# Swaps in a minibinder against a DUF4183 domain-containing protein

The binder covers a surface made mostly of loops, with a short helical stretch, on a DUF4183 domain-containing protein from Bacillaceae. All structures and effects on binding here are computed rather than measured.

Target sequence: MERKKHDITKESRPRLMLPEIGRVEKWFKLSQKVNVTQFCTQSDGKKRVYNNKDAVIDHSTSMILDPCYVSYINLFVNGVLQPATLYEVKRGVLILKSADVPAKHVPLILQFIKIEP

Starting minibinder, 93 residues: GLPYAADVEYDEDEGKLYVMLYGKKNERLLTRLVIDVKGDSPKAARRKIKRRVLELAKKYGLSKAEIREMMRKAAEEEGPLLPRYFLALVNIN

Predicted structure:
Amino acid sequence: MERKKHDITKESRPRLMLPEIGRVEKWFKLSQKVNVTQFCTQSDGKKRVYNNKDAVIDHSTSMILDPCYVSYINLFVNGVLQPATLYEVKRGVLILKSADVPAKHVPLILQFIKIEP
Amino acid sequence: GLPYAADVEYDEDEGKLYVMLYGKKNERLLTRLVIDVKGDSPKAARRKIKRRVLELAKKYGLSKAEIREMMRKAAEEEGPLLPRYFLALVNIN
Repeated sequence: MERKKHDITKESRPRLMLPEIGRVEKWFKLSQKVNVTQFCTQSDGKKRVYNNKDAVIDHSTSMILDPCYVSYINLFVNGVLQPATLYEVKRGVLILKSADVPAKHVPLILQFIKIEP
Repeated sequence: GLPYAADVEYDEDEGKLYVMLYGKKNERLLTRLVIDVKGDSPKAARRKIKRRVLELAKKYGLSKAEIREMMRKAAEEEGPLLPRYFLALVNIN
């Protein structure tokens, strides 16, 4: 069992299932489905407002989702998690509110996490 | 209803029209079509857009009517920010 979990990178790739833990998994395992998607873009060194057209298509698995339909959101600027007060998200829109604009070519990753009962 | 939906954006400075196709239910981004219309006459831009959009429709198994309706709905949401020749193309006006 643990060896399968160690190799789980291939088996745990299904987005709709968590790995099972023990007896039918109901004594401890949360009966929740976790779906993670991301919108990836790059800074141009100037703008603070990003739209779906700004996607780096090869790295983006979703549009900029409506926050009302996700459990929570993370923004990473150059790999650094941003406090929620430094940005705003609406469907199709990301607005940076930090004092400084990220340098040109800095990657922006907006992560959406859905946790469903 | 259709299993897909479209989003359309125009960047006037670049002269580029962006067409995104996504899964309607899950909003999973499927593709982004970038159409460079900088310097094009309205007629040339419309012809280029029509060609590229029909190619996209074929790739996703969509009829002309289906993708036109998707584009029309996207244009209603974005409206004032889109070129008039695009609005004419997706509407029967």

Each round is compared with the reference, meaning the best design so far.

## Round 1: T31G

T31G removes a side chain on the binder's third strand that only grazes target Ile57. The swap compromises predicted affinity. The variant cannot be placed reliably on the target, which so marginal a contact does not explain.

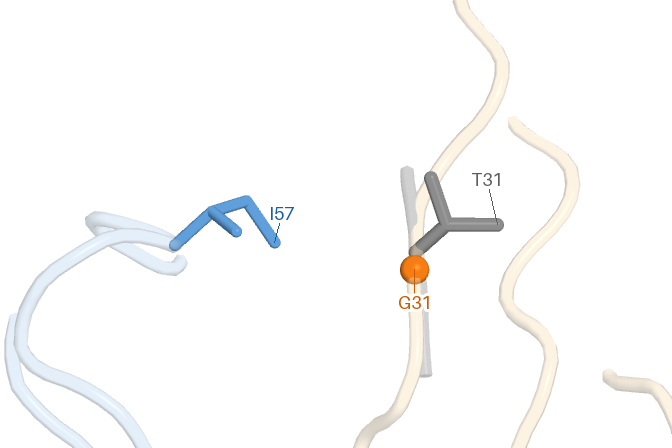
T31G near target Ile57, with the old side chain in gray, the new in orange and target residues in blue. Dashes in these pictures mark polar contacts in a single prediction; the text goes by what most predictions agree on, which may be fewer bonds.

## Round 2: E9T

E9T replaces a first-strand glutamate that hydrogen-bonds to the backbone of target Asn52 and Lys53 and rests against Lys53. Due to this swap, the modelled interaction is undermined. No dependable binding position emerges; threonine is probably too short to reach that backbone.

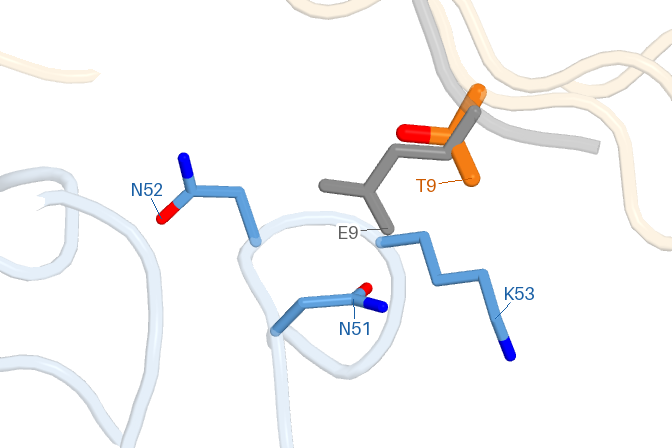
E9T with target Asn51, Asn52 and Lys53.

## Round 3: M20Y, T31A and L54M

M20Y alters a second-strand methionine lying against target Asn52, Lys53 and Met63. T31A trims the threonine near target Ile57, and L54M changes a first-helix residue without lasting target contact. If these swaps go ahead, the reference is expected to remain the better binder. The variant's placement is uncertain, and no single swap can be blamed.

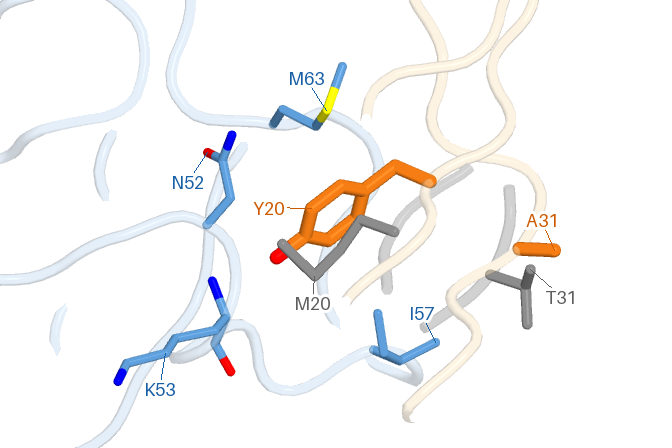
M20Y and T31A with target Asn52, Lys53, Ile57 and Met63.

## Round 4: D7E

D7E lengthens a first-strand aspartate that hydrogen-bonds to target Asn52 and touches Met63. Once it is introduced, the design becomes a tighter predicted binder and the new reference. Binder Glu7 keeps both contacts and also leans on target Asn52, while binder Glu27 settles against target Met63. The extra methylene plausibly allows a closer fit with the same charge.

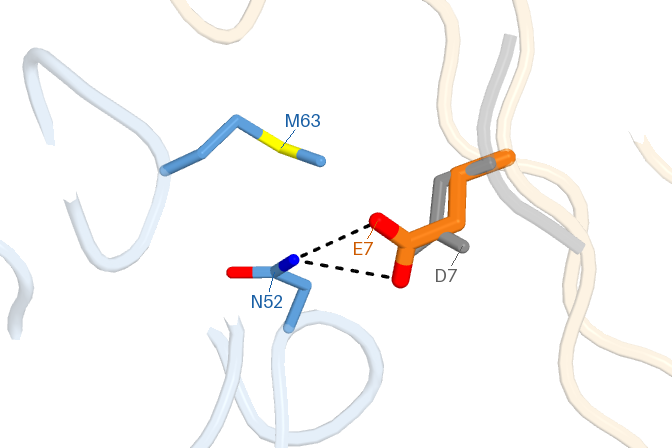
D7E with target Asn52 and Met63.

## Round 5: T31G

T31G again removes the threonine that brushes target Ile57. Introduced alongside D7E, it roughly conserves predicted affinity and is not kept. The glycine has no lasting target contact. Binder Glu9 loses its bond to target Asn52, and binder Arg32 its packing against target Lys53, apparently at little cost.

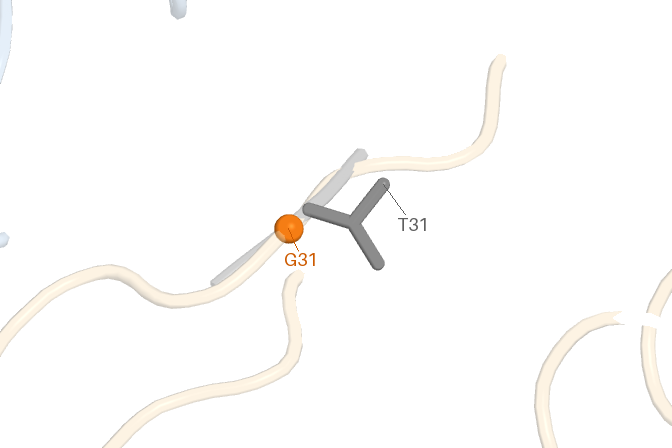
T31G, with no target residue near enough to draw.

## Round 6: M20Q

M20Q puts an amide where methionine nestles among target Asn52, Lys53 and Met63. Due to this swap, the predicted interaction is severely undermined. No trustworthy arrangement of the complex results. Glutamine is similar in length, so its polarity is the likely problem.

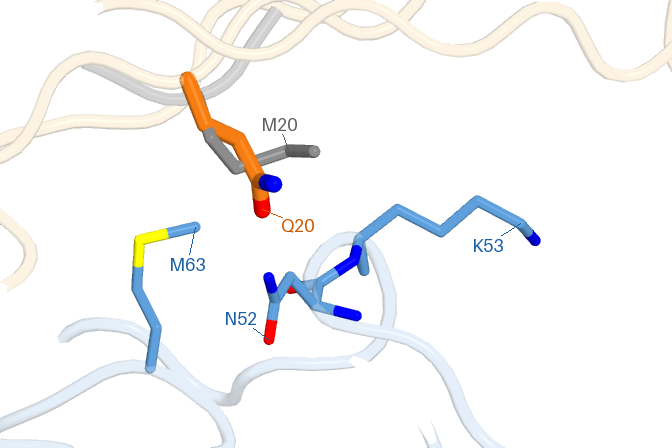
M20Q with target Asn52, Lys53 and Met63.

## Round 7: E27Y

E27Y replaces a loop glutamate that shares a backbone hydrogen bond with target Met63, lies against Met63 and Leu65, and forms a salt bridge with Arg91. If it goes ahead, the reference is predicted to bind better. Tyrosine keeps only the Leu65 contact, suggesting that a bulky neutral ring both forfeits the charge pairing and shifts the loop.

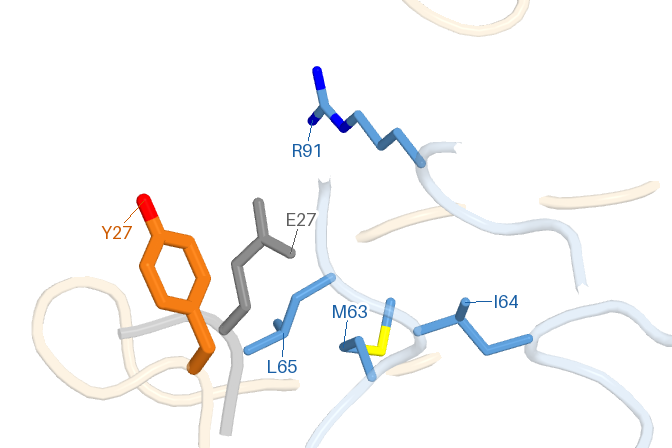
E27Y with target Met63, Ile64, Leu65 and Arg91.

## Round 8: R32K

R32K changes a third-strand arginine that hydrogen-bonds to the backbone of target Lys53 and Ala55 and rests on Lys53 and Ile57. Once it is introduced, the design becomes a far tighter predicted binder and the new reference. Lysine makes the same contacts, so these do not explain the gain. Its compact ammonium group may suit the backbone carbonyls better.

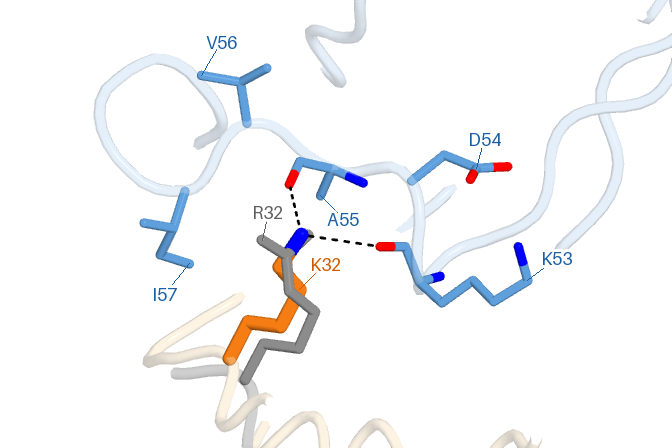
R32K with target Lys53, Ala55 and Ile57.

## Round 9: D40L

D40L makes a binder loop position hydrophobic, where aspartate has no lasting target contact. The swap leaves computed affinity about the same and is not kept. Leucine does not engage the target either, which probably explains the indifference.

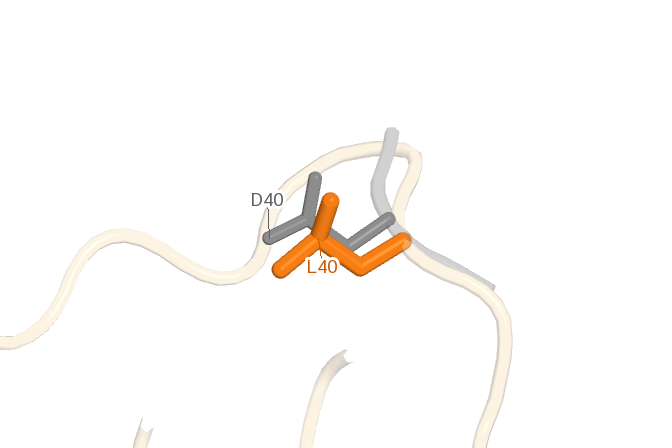
D40L, with no target residue near enough to draw.

## Round 10: E27G

E27G strips away the loop side chain that meets target Met63, Leu65 and Arg91. Due to this swap, the modelled interaction is greatly weakened. Only the backbone bond to Met63 survives, suggesting that the salt bridge and side-chain packing supply much of the grip here.

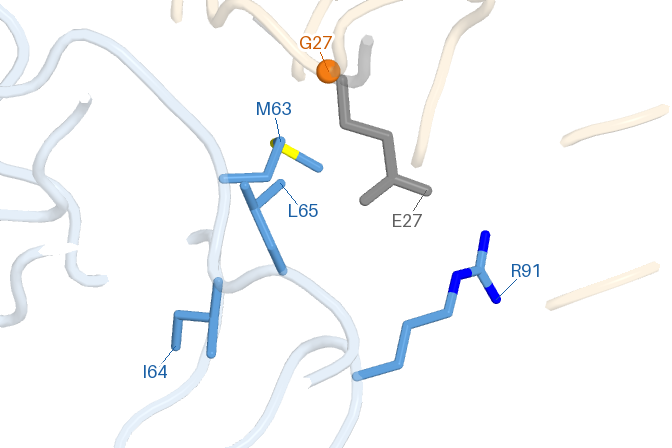
E27G with target Met63, Ile64, Leu65 and Arg91.

## Round 11: Y18S

Y18S shrinks a second-strand tyrosine that lies against target Lys53. If it goes ahead, the reference is expected to be much the better binder. The variant has no well-defined position on the target. Serine probably cannot replace the ring's broad contact with the lysine.

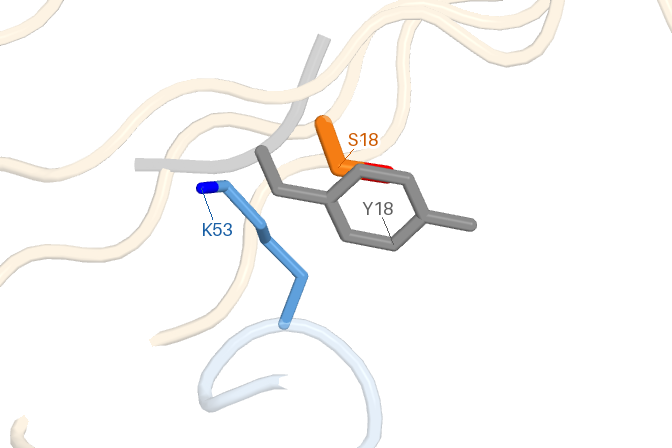
Y18S with target Lys53.

## Round 12: T31G

T31G removes the threonine at the edge of target Ile57, this time next to binder Lys32. Once it is introduced, predicted binding is neither appreciably tighter nor weaker, and the reference stays. Glycine still skims Ile57, while binder Lys32 stops resting on target Lys53. The threonine seems dispensable in designs carrying D7E.

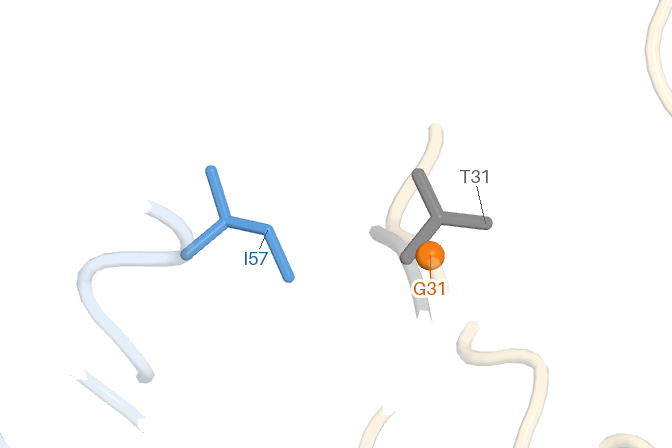
T31G with target Ile57.

## Round 13: R28N, L29T and K32L

R28N alters a loop arginine that grazes target Thr37, Thr61 and Ser62. L29T changes its neighbour, which sits against target Ile57 and Ser62 and shares a backbone bond with Thr61. K32L removes the amine bonded to target Lys53 and Ala55. Together they sharply compromise predicted affinity, leaving the binding geometry unresolved. Leucine's side chain cannot donate hydrogen bonds, which may contribute, but the swaps are not tested separately.

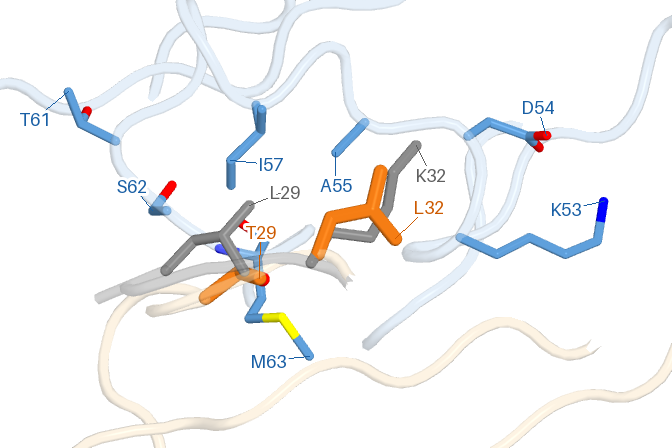
L29T and K32L laid onto the earlier design's pose, with target Lys53, Ala55, Ile57, Thr61 and Ser62.

## Round 14: M20W

M20W puts an indole where methionine meets target Asn52, Lys53 and Met63. Due to this swap, the computed interaction is badly undermined. No convincing bound position appears. Taken with the glutamine result, this suggests that the site needs a side chain both nonpolar and slender.

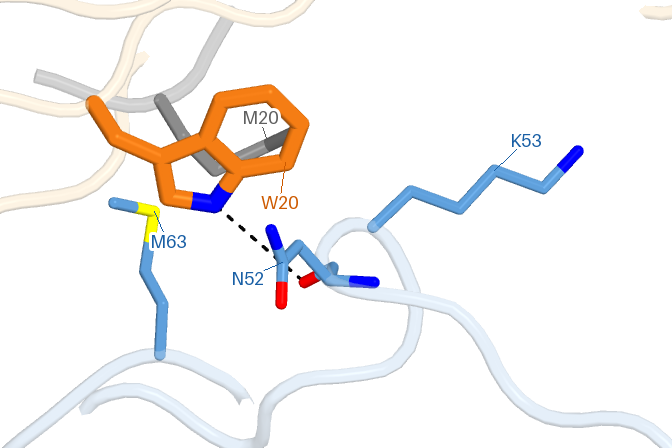
M20W with target Asn52, Lys53 and Met63.

## Round 15: Y18F, E27H and L30G

Y18F takes the hydroxyl off the ring beside target Lys53, E27H replaces the partner of target Arg91, and L30G removes a third-strand side chain that brushes target Ile57. If all go ahead, the reference is predicted to bind far better. The variant cannot be positioned with confidence. Losing the glutamate is a plausible cause, given the earlier swaps there, though the other two may contribute.

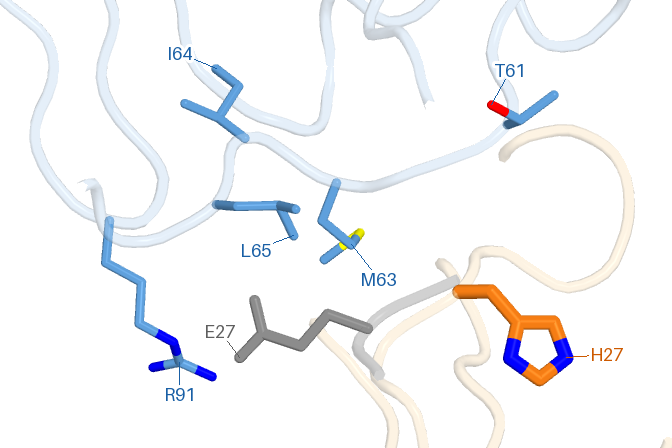
E27H laid onto the earlier design's pose, with target Met63, Leu65 and Arg91.

## Round 16: E7Y

E7Y replaces the first-strand glutamate that hydrogen-bonds to target Asn52 and touches Asn52 and Met63. Once it is introduced, the design becomes a weaker predicted binder. Tyrosine keeps the packing but loses the bond, and binder Glu9, Met20 and Lys32 each lose a contact with target Lys53. The ring may nudge the sheet out of position.

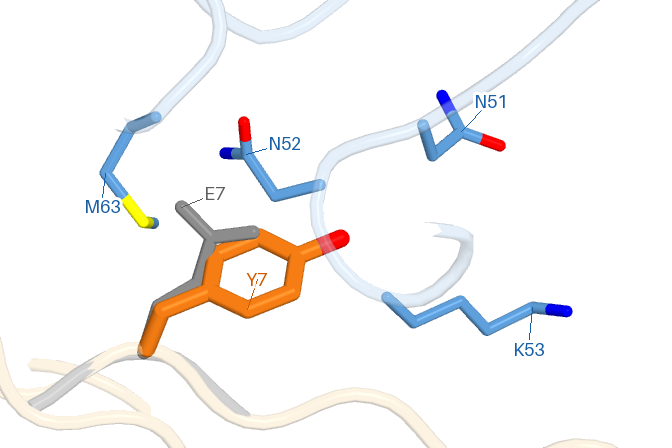
E7Y with target Asn51, Asn52, Lys53 and Met63.

## Round 17: N26D, L81N and R84K

N26D changes a loop asparagine that skims target Leu65. L81N, in a loop, and R84K, in the third helix, alter binder residues without lasting target contact. Introduced together, they improve predicted affinity, and all enter the reference. Aspartate still only skims Leu65 and the other two remain disengaged, so the contacts neither explain the gain nor single out a swap.

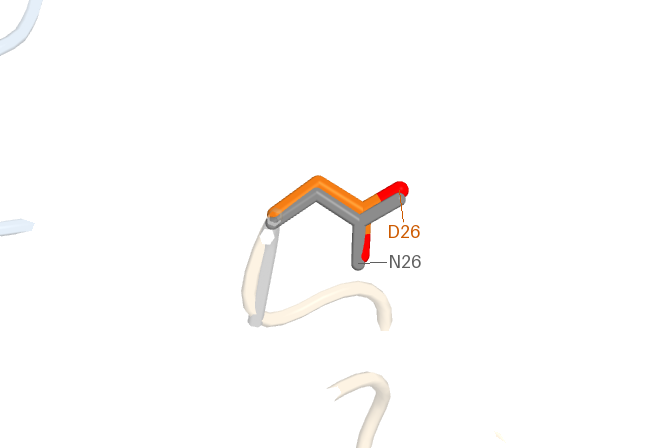
N26D, with no target residue near enough to draw.

## Round 18: E27R

E27R reverses the charge of the loop residue that pairs with target Arg91 and contacts Met63 and Leu65. Due to this swap, the predicted interaction is undermined. Arginine keeps the backbone bond and the packing, but now lies against the equally positive Arg91. Repulsion in place of a salt bridge is the likely cost.

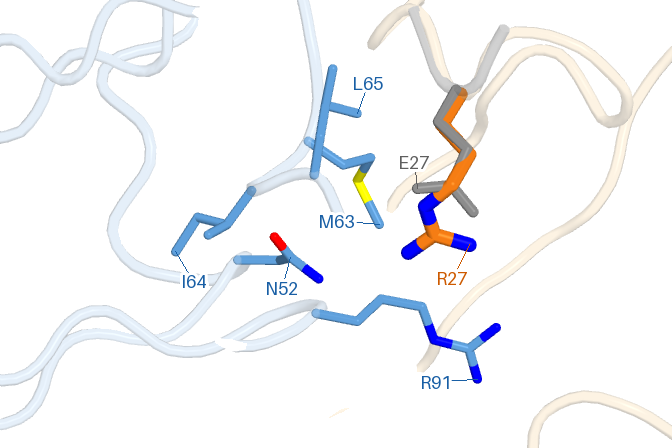
E27R with target Met63, Leu65 and Arg91.

## The final design: D7E, N26D, R32K, L81N and R84K

The best design comes from round 17. Its interface is modelled with confidence, and it is predicted to bind far better than the start.

Final sequence: GLPYAAEVEYDEDEGKLYVMLYGKKDERLLTKLVIDVKGDSPKAARRKIKRRVLELAKKYGLSKAEIREMMRKAAEEEGPNLPKYFLALVNIN

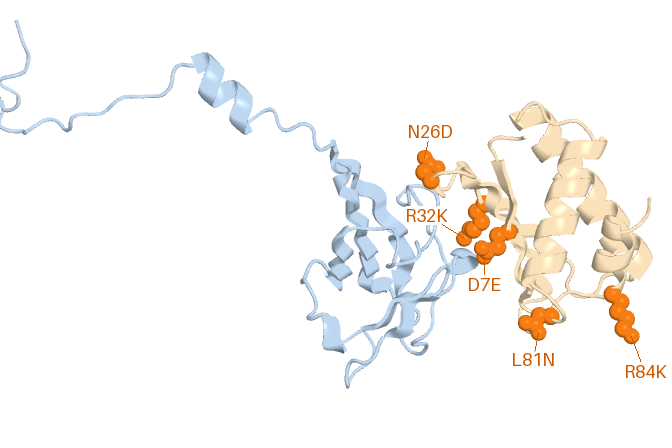
The final complex, with the target in pale blue, the binder in pale orange and side chains that differ from the start as orange spheres.

## What this target wants from a binder

Around target Asn52 and Lys53, the predictions favor acidic side chains with enough reach. Binder Glu7 and Glu9 supply hydrogen bonds, and binder Asp11, never varied here, forms a salt bridge. Beside them, the binder does best with a ring at position 18 and a slender, nonpolar methionine at 20. Lysine is strongly preferred to arginine at binder position 32, facing the target's backbone.

In the binder's loop, the predictions favor Glu27, which combines a backbone bond, packing and a salt bridge to target Arg91. Binder Tyr22 and Leu29 complete the interface, though neither is tested alone.

The predictions argue against shortening binder positions 9 or 18, placing tyrosine at 7, making 20 polar or bulky, and removing or reversing the charge at 27. Glycine at 31 and leucine at 40 offer no predicted gain.